# Nanobody replacements against a cupin type-2 domain-containing protein

The target is a cupin type-2 domain-containing protein: MTYVHSRGEILVGKIIHYTQVPRVPVTNAHKTWIRVLISKDDGAITYIMRIFEIEPEGYIPRHKHPWEHEIFVLEGEGLITMDEEEHMVRAGMAVFIPPNVLHSYRNVGDGVWKFICTIPLFPTAPEEGK

The starting nanobody, numbered sequentially rather than by an antibody scheme: QVQLQESGGGLVQSGGSLRLSCAASRNILGTPSMGWYRQAPGNQRELVASIDREGDTEYVDSVKGRFTISRDIAENTVYLQMNSLNPEDTAVYYCKGVSADIFRVYFYWGKGTQVTVSS

Computed backbone of the complex, before any changes:
């Protein structure tokens, strides 16, 4: 593990430019990538900080889950749907998506839509069946 | 559940070459992004190279032109060809896989393989 102890835990902070974190395509989404900036691997115990990058015409389909999102839009613009309400958001806006609210994301602009998304850590469950 | 196993490390003279391999123990659903990280004594683990689902690659500046990441999807294997090695490349090299869906991000780490470059 990169920042997690095997014989001694790493308790040093972390400073990186987000572009140094490789982006990962998001399965079941379209033209959407995620960079996990700060997570349990870094010693975080409360939150996971991620950046989403959604290309023009990209989207994350409707879904819900029992945790909230705290979002800050870094660049570009997009449409966030919460239940049946559509909200246009753009750089500089903060968004709170409550737990269990059905939501989706769609890039309706001409450039890449980037936003920070912070979610809570949950107690570790067995990794997908193990 | 999924384990990554590195191989190909060892001792090499400065200027030499090594090829690291990273094999997945099980079928990794999706075609995750893969990367090589390294950790020298006293340093934080750092990214060396990555390759995404589409085959697009990224490298840290210190290895550009010397290292090449590639993957064989059919064999569930990722490679790191390391040429023109110098003593500053000495480290434990780790393979990492990352996949994500709309709910979760999944991390897979290997146990690491030692690369030692003698002057």

All structures and binding changes here come from computational prediction, not from measurement.

## S50→F, A100→L and I102→T

Predicted binding is sharply reduced, and the variant is dropped. In the starting nanobody, CDR2 residue S50 rests on the target's P22. In CDR3, A100 lies against target V26 and hydrogen-bonds through its backbone to T27, while I102 meets target N28, I60 and H63.

The variant has no reliable binding pose. Enlarging two small residues may crowd the interface, and threonine offers less nonpolar surface than isoleucine, but these effects cannot be separated.

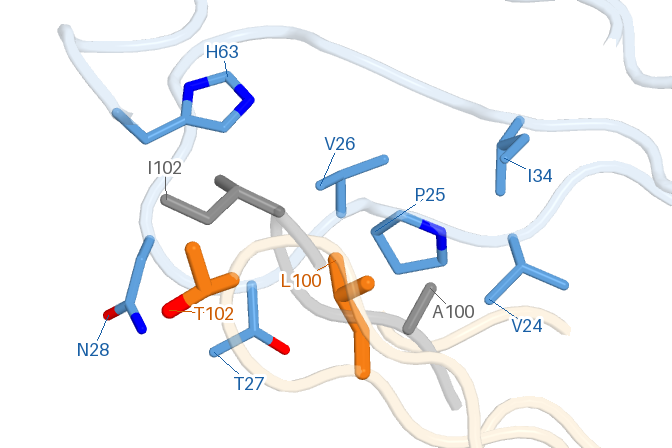
I102→T and A100→L on the earlier pose near target V26, T27 and H63, with old side chains gray, new ones orange and target residues blue. In every panel, a dashed line is a polar contact in that particular model; the discussion ignores those that don't recur across predictions.

## A100→R and D101→L

The predicted effect is strongly negative, so the starting design stays. Binder D101 only grazes target V26 and T27, whereas A100 holds that loop through backbone hydrogen bonds. With no dependable pose for the variant, the cause is uncertain, though a long, charged arginine may be hard to fit where two backbones meet.

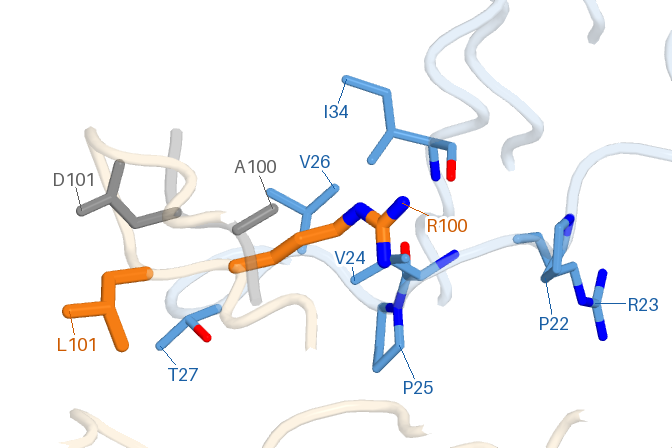
A100→R and D101→L overlaid on the earlier pose, beside target V24, V26 and T27.

## P32→N

Predicted affinity rises, making this the best design so far. Neither proline nor asparagine at this CDR1 position keeps a steady contact with the target, although binder F107 now reaches target P126. Removing proline frees the backbone and restores an amide hydrogen, so the benefit may come indirectly through loop shape.

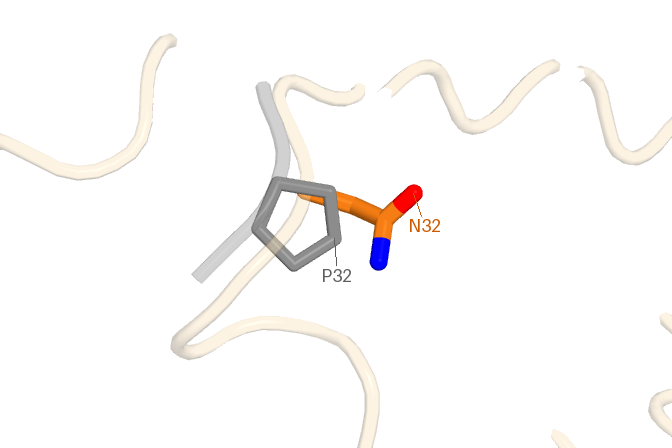
P32→N, with no target residue near enough to draw.

## A100→L and R104→Q

This variant ranks far worse than the best design so far and is discarded. Beforehand, binder A100 hydrogen-bonds to target T27, and CDR3 residue R104 forms a salt bridge with target E127. Neutral glutamine cannot keep that charge pairing, and leucine needs more room than alanine. Either could explain why no convincing pose emerges.

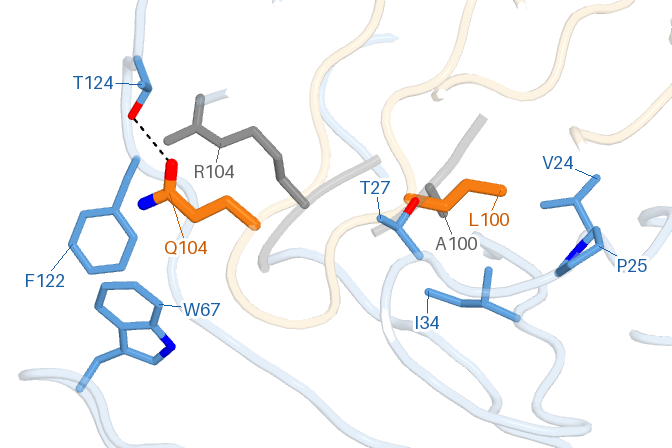
A100→L and R104→Q near target V24, T27, I34 and W67.

## E54→Y and F103→Y

Predicted binding is improved, and both replacements are kept. In CDR2, E54 has no stable partner, but Y54 packs against target P25; aromatic rings often sit well on proline. In CDR3, Y103 retains the phenylalanine's contacts with target H63 and H65, though not with W67.

Binder S33 and D52 also settle against target V24 and P25, and binder K96 forms a salt bridge with target D41. The earlier R104 salt bridge and F107 contact with target P126 disappear. Better coverage around P25 is a plausible explanation, but neither tyrosine is tested alone.

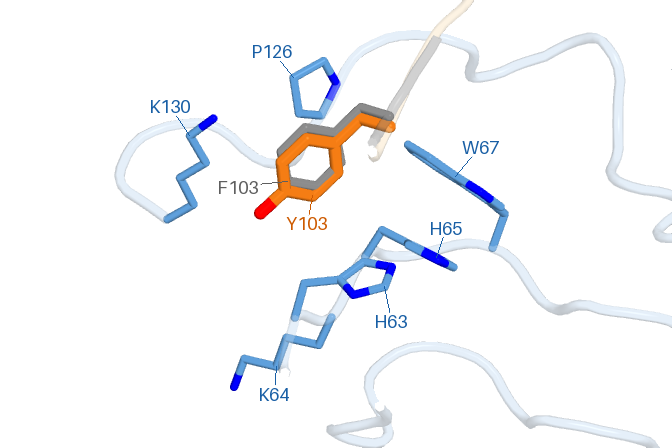
F103→Y beside target H63, H65 and W67.

## S99→I and I102→Y

Predicted binding is essentially unchanged, and the pair is not adopted. Binder position 99 remains peripheral, brushing target T27 instead of V24. Y102 keeps the isoleucine's packing on target N28, I60 and H63, reaches P61 and adds a backbone hydrogen bond with N28.

Elsewhere, binder E58 meets target P22 and the K96 salt bridge is lost. The site around position 102 seems to accommodate a ring, but the added contacts bring no net benefit.

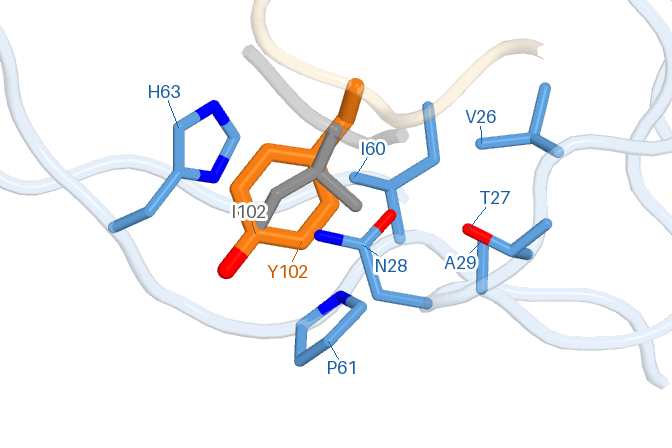
I102→Y among target N28, I60, P61 and H63.

## A100→Y and R104→E

Predicted affinity falls steeply, and neither replacement is kept. In the best design so far, binder A100 bonds to target T27 and R104 lies against target A125. The variant cannot be placed with confidence. A bulky ring might disrupt the backbone pairing, while the charge reversal could be unfavorable near the target's acidic E127 and E128.

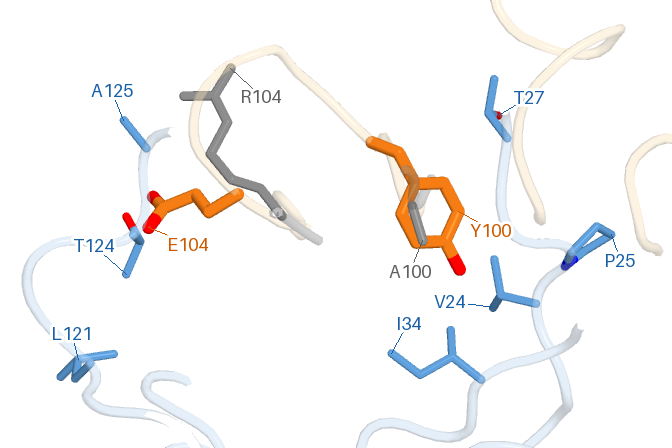
A100→Y and R104→E superimposed on the earlier pose, near target T27, L121 and A125.

## S33→V and V105→A

The predicted effect is positive, and this becomes the best design so far. In CDR1, V33 packs on target V24 as serine does, but with a more hydrophobic side chain. In CDR3, shortening V105 to alanine leaves only a glancing contact with target V36.

The pose shifts, taking binder D52 and Y54 off target P25 and breaking the K96 salt bridge. The smaller residue may let the nanobody seat differently, but the contacts alone do not account for the gain.

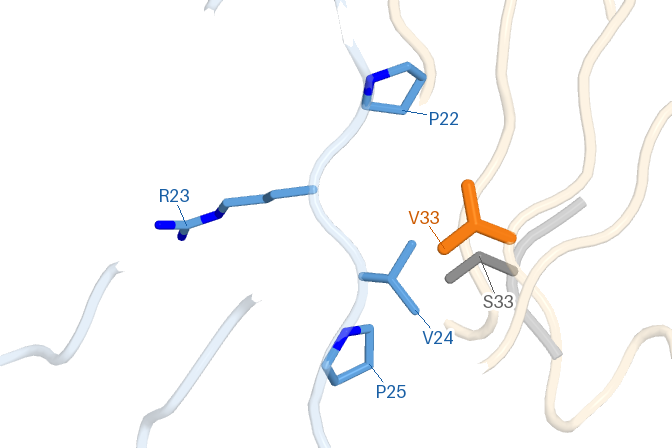
S33→V next to target P22, V24 and P25.

## T31→I, V33→S and F107→I

This variant ranks better, and all three replacements carry forward. Binder position 31 makes no lasting target contact with either side chain. Position 33 returns to serine and still touches target V24, so valine is not required there. In CDR3, I107 takes over the phenylalanine's hydrophobic packing on target V36.

Binder N32 now hydrogen-bonds to the backbone of target P25 and to T27, and binder D52 regains P25. This closer fit along the target loop may explain the improvement, though no single replacement can be credited.

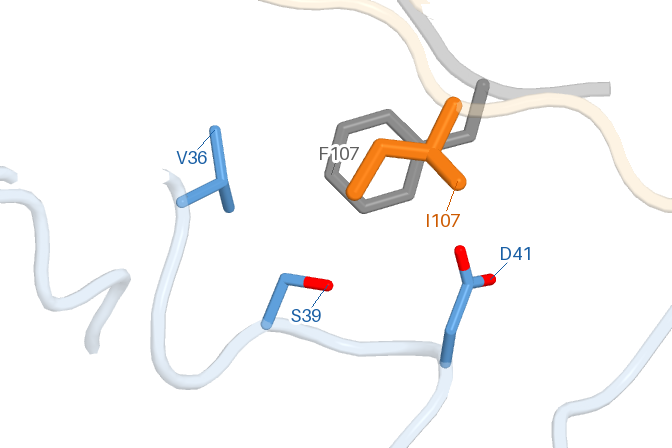
F107→I near target V36, S39 and D41.

## R53→S

Predicted affinity holds about level, and arginine stays. In CDR2, R53 packs on target P25 and hydrogen-bonds to T27, whereas the short serine hardly reaches P25. Binder I102 also loses a backbone hydrogen bond with target H63. These interactions appear dispensable here, despite looking useful in the structure.

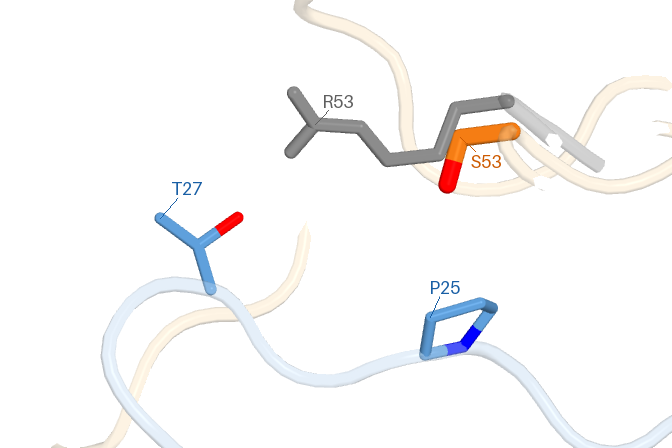
R53→S beside target P25 and T27.

## A100→M and R104→L

Predicted binding is reduced, so the pair is set aside. Binder M100 preserves the backbone hydrogen bonds with target T27 and adds packing on V24, V26 and I34. However, R104 lies on target W67 and hydrogen-bonds to the backbone of L121, while L104 does neither and merely skims A125.

Binder I102 loses target A29 and its hydrogen bond with H63, and I107 leaves target V36. Flexible methionine can fit in this model, but it may displace the rest of CDR3. Losing the arginine could equally be responsible.

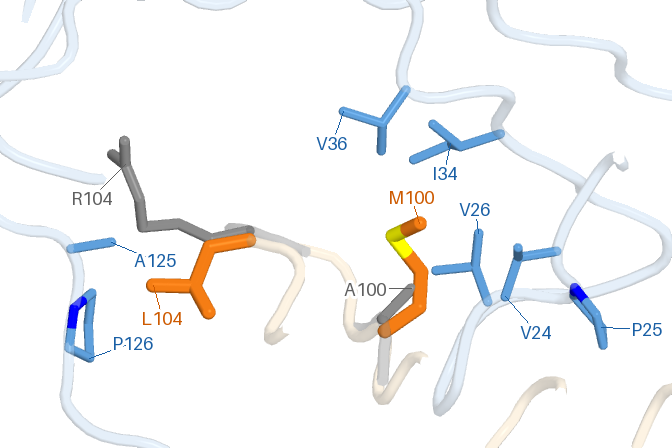
A100→M and R104→L with target V24, V26, I34 and A125.

## A100→F and R104→H

The variant ranks much worse and is not retained. It has no trustworthy pose in which to follow binder A100's bonds to target T27 or R104's contacts with target W67 and L121. Phenylalanine is more rigid than methionine and may fit less easily, while histidine lacks arginine's reach and reliable positive charge.

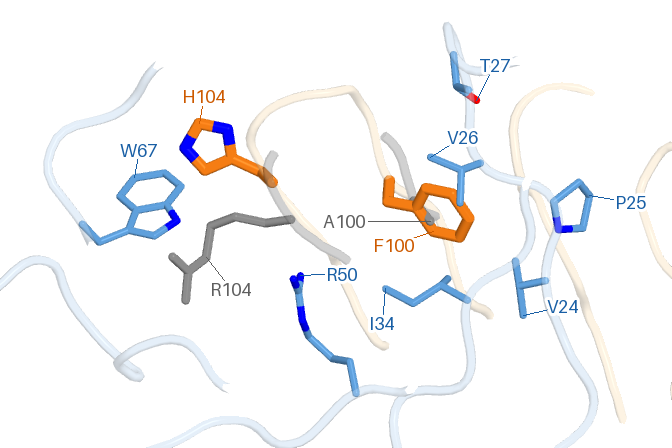
A100→F and R104→H placed on the earlier pose, near target V26, T27 and W67.

## E58→A

The predicted effect is neutral, leaving the best design so far in place. Binder E58, in CDR2, packs on target P22, and alanine gives up that contact. The glutamate therefore seems to contribute little overall.

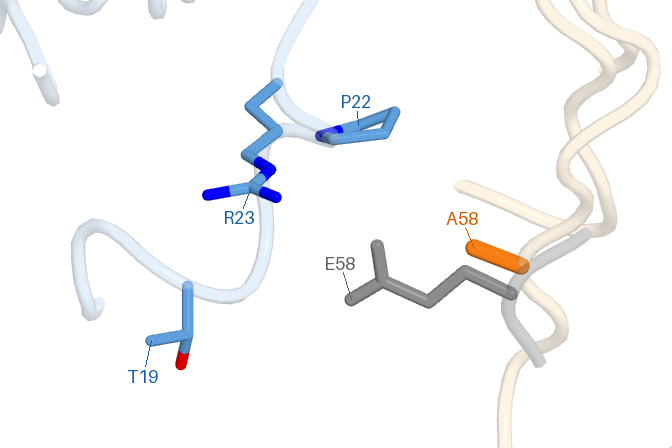
E58→A near target T19, P22 and R23.

## R53→P and Y103→P

Predicted affinity falls, and both prolines are dropped. Binder P53 still touches target P25 but cannot supply arginine's hydrogen bond to T27. Binder P103 contacts target W67 in place of the tyrosine's partners, H63 and H65.

The nanobody moves: its I31 meets target T27, S33 bonds to the backbone of target R23, and Y54 reaches target W33. Meanwhile, binder N32 loses its hydrogen bonds and D52 leaves target P25. Since serine is tolerated at 53, the likelier causes are proline's backbone constraints or the loss of the ring at 103.

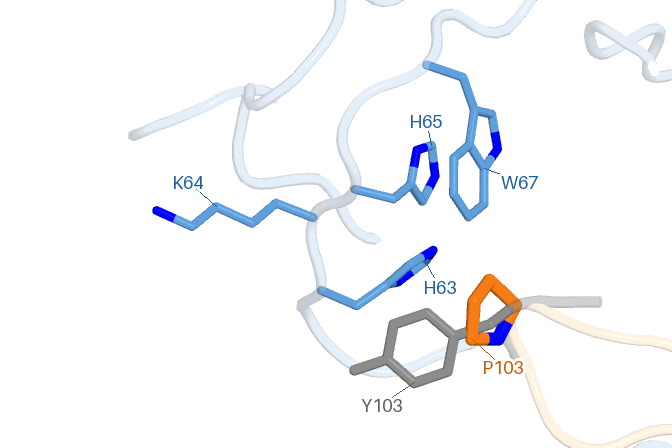
Y103→P alongside target H63, H65 and W67.

## E58→V and S99→V

Predicted binding is improved, giving a new best design so far. Binder V58 lacks the glutamate's contact with target P22, and position 99 has no persistent target contact before or after. Direct contacts thus offer no explanation. Valine favors extended backbones and might steady the binder's own structure, but that remains a guess.

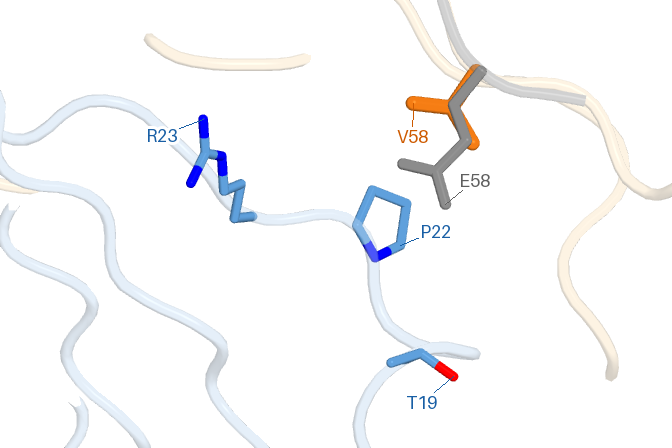
E58→V with target T19, P22 and R23.

## R53→L

This variant ranks about the same and is not carried forward. Binder L53 keeps the packing on target P25 and loses the hydrogen bond to T27. As with serine, the result suggests that neither the charge nor that bond is essential.

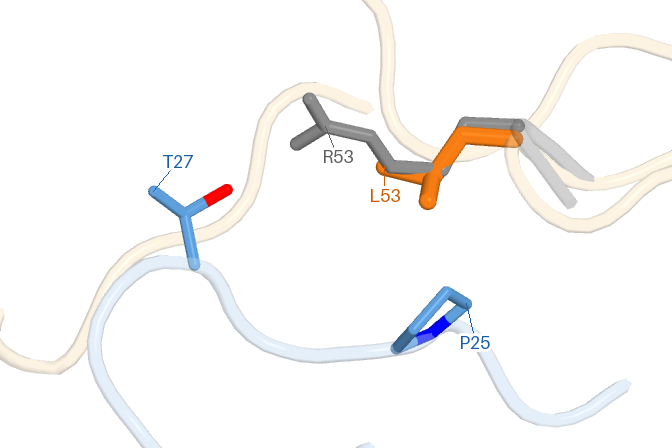
R53→L next to target P25 and T27.

## S50→I, R53→I and Y54→V

The predicted effect is negative, so these replacements are left out. Binder I50 still meets target P22, and I53 stays on P25 without bonding to T27. V54 loses the tyrosine's contact with target P25. Given the tolerance already seen at 53, suspicion falls on the missing ring at 54 or added bulk at 50, although neither is isolated.

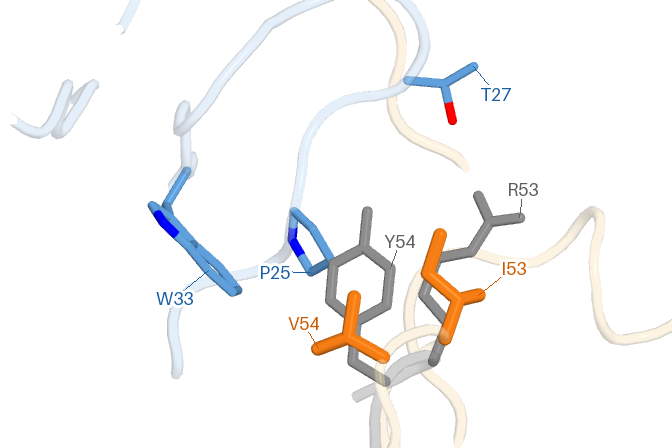
R53→I and Y54→V near target P25, T27 and W33.

## What the predictions favor for this target

The best design overall is the one obtained with E58→V and S99→V: QVQLQESGGGLVQSGGSLRLSCAASRNILGINSMGWYRQAPGNQRELVASIDRYGDTVYVDSVKGRFTISRDIAENTVYLQMNSLNPEDTAVYYCKGVVADIYRAYIYWGKGTQVTVSS

It carries T31→I, P32→N, E54→Y, E58→V, S99→V, F103→Y, V105→A and F107→I. It ranks far better than the start, with a confidently predicted interface.

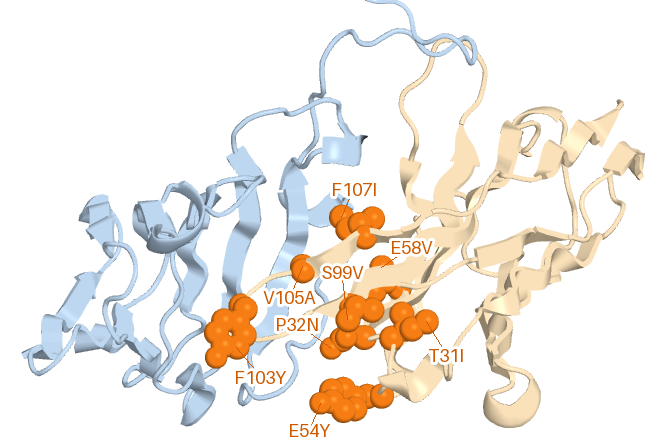
The final complex, with the target pale blue, the binder pale orange and side chains that differ from the start as orange spheres.

The predictions favor a close fit along the target's P22–T27 loop. Binder L47 and S50 cover target P22, S33 and V98 cover V24, and D52, R53 and Y54 surround P25. Binder N32 supplies a polar amide for hydrogen bonds, while A100 pairs with the backbone of target T27. Alanine is the safest choice at 100: every variant with a larger residue there ranks worse, although each also carries another replacement.

The rest of CDR3 appears to suit a sizable hydrophobic residue at 102 against target A29, I60 and H63, and an aromatic ring at 103 against H63, H65 and W67. Arginine at 104 packs on target W67 and P123 and bonds to the backbones of P120 and L121, though its importance is never tested apart from position 100. A small residue at 105 and a hydrophobic one at 107 work near target V36. In the framework, binder Q44 and W109 hydrogen-bond to the backbone of target I15 and to D41, respectively.

Binder positions 53 and 58 allow some freedom. The combinations to avoid are those that add bulk at 100, put prolines at 53 and 103, or enlarge 50 while removing the ring at 54. Extra contacts alone do not reliably improve predicted binding, and some favorable changes involve residues that do not steadily touch the target.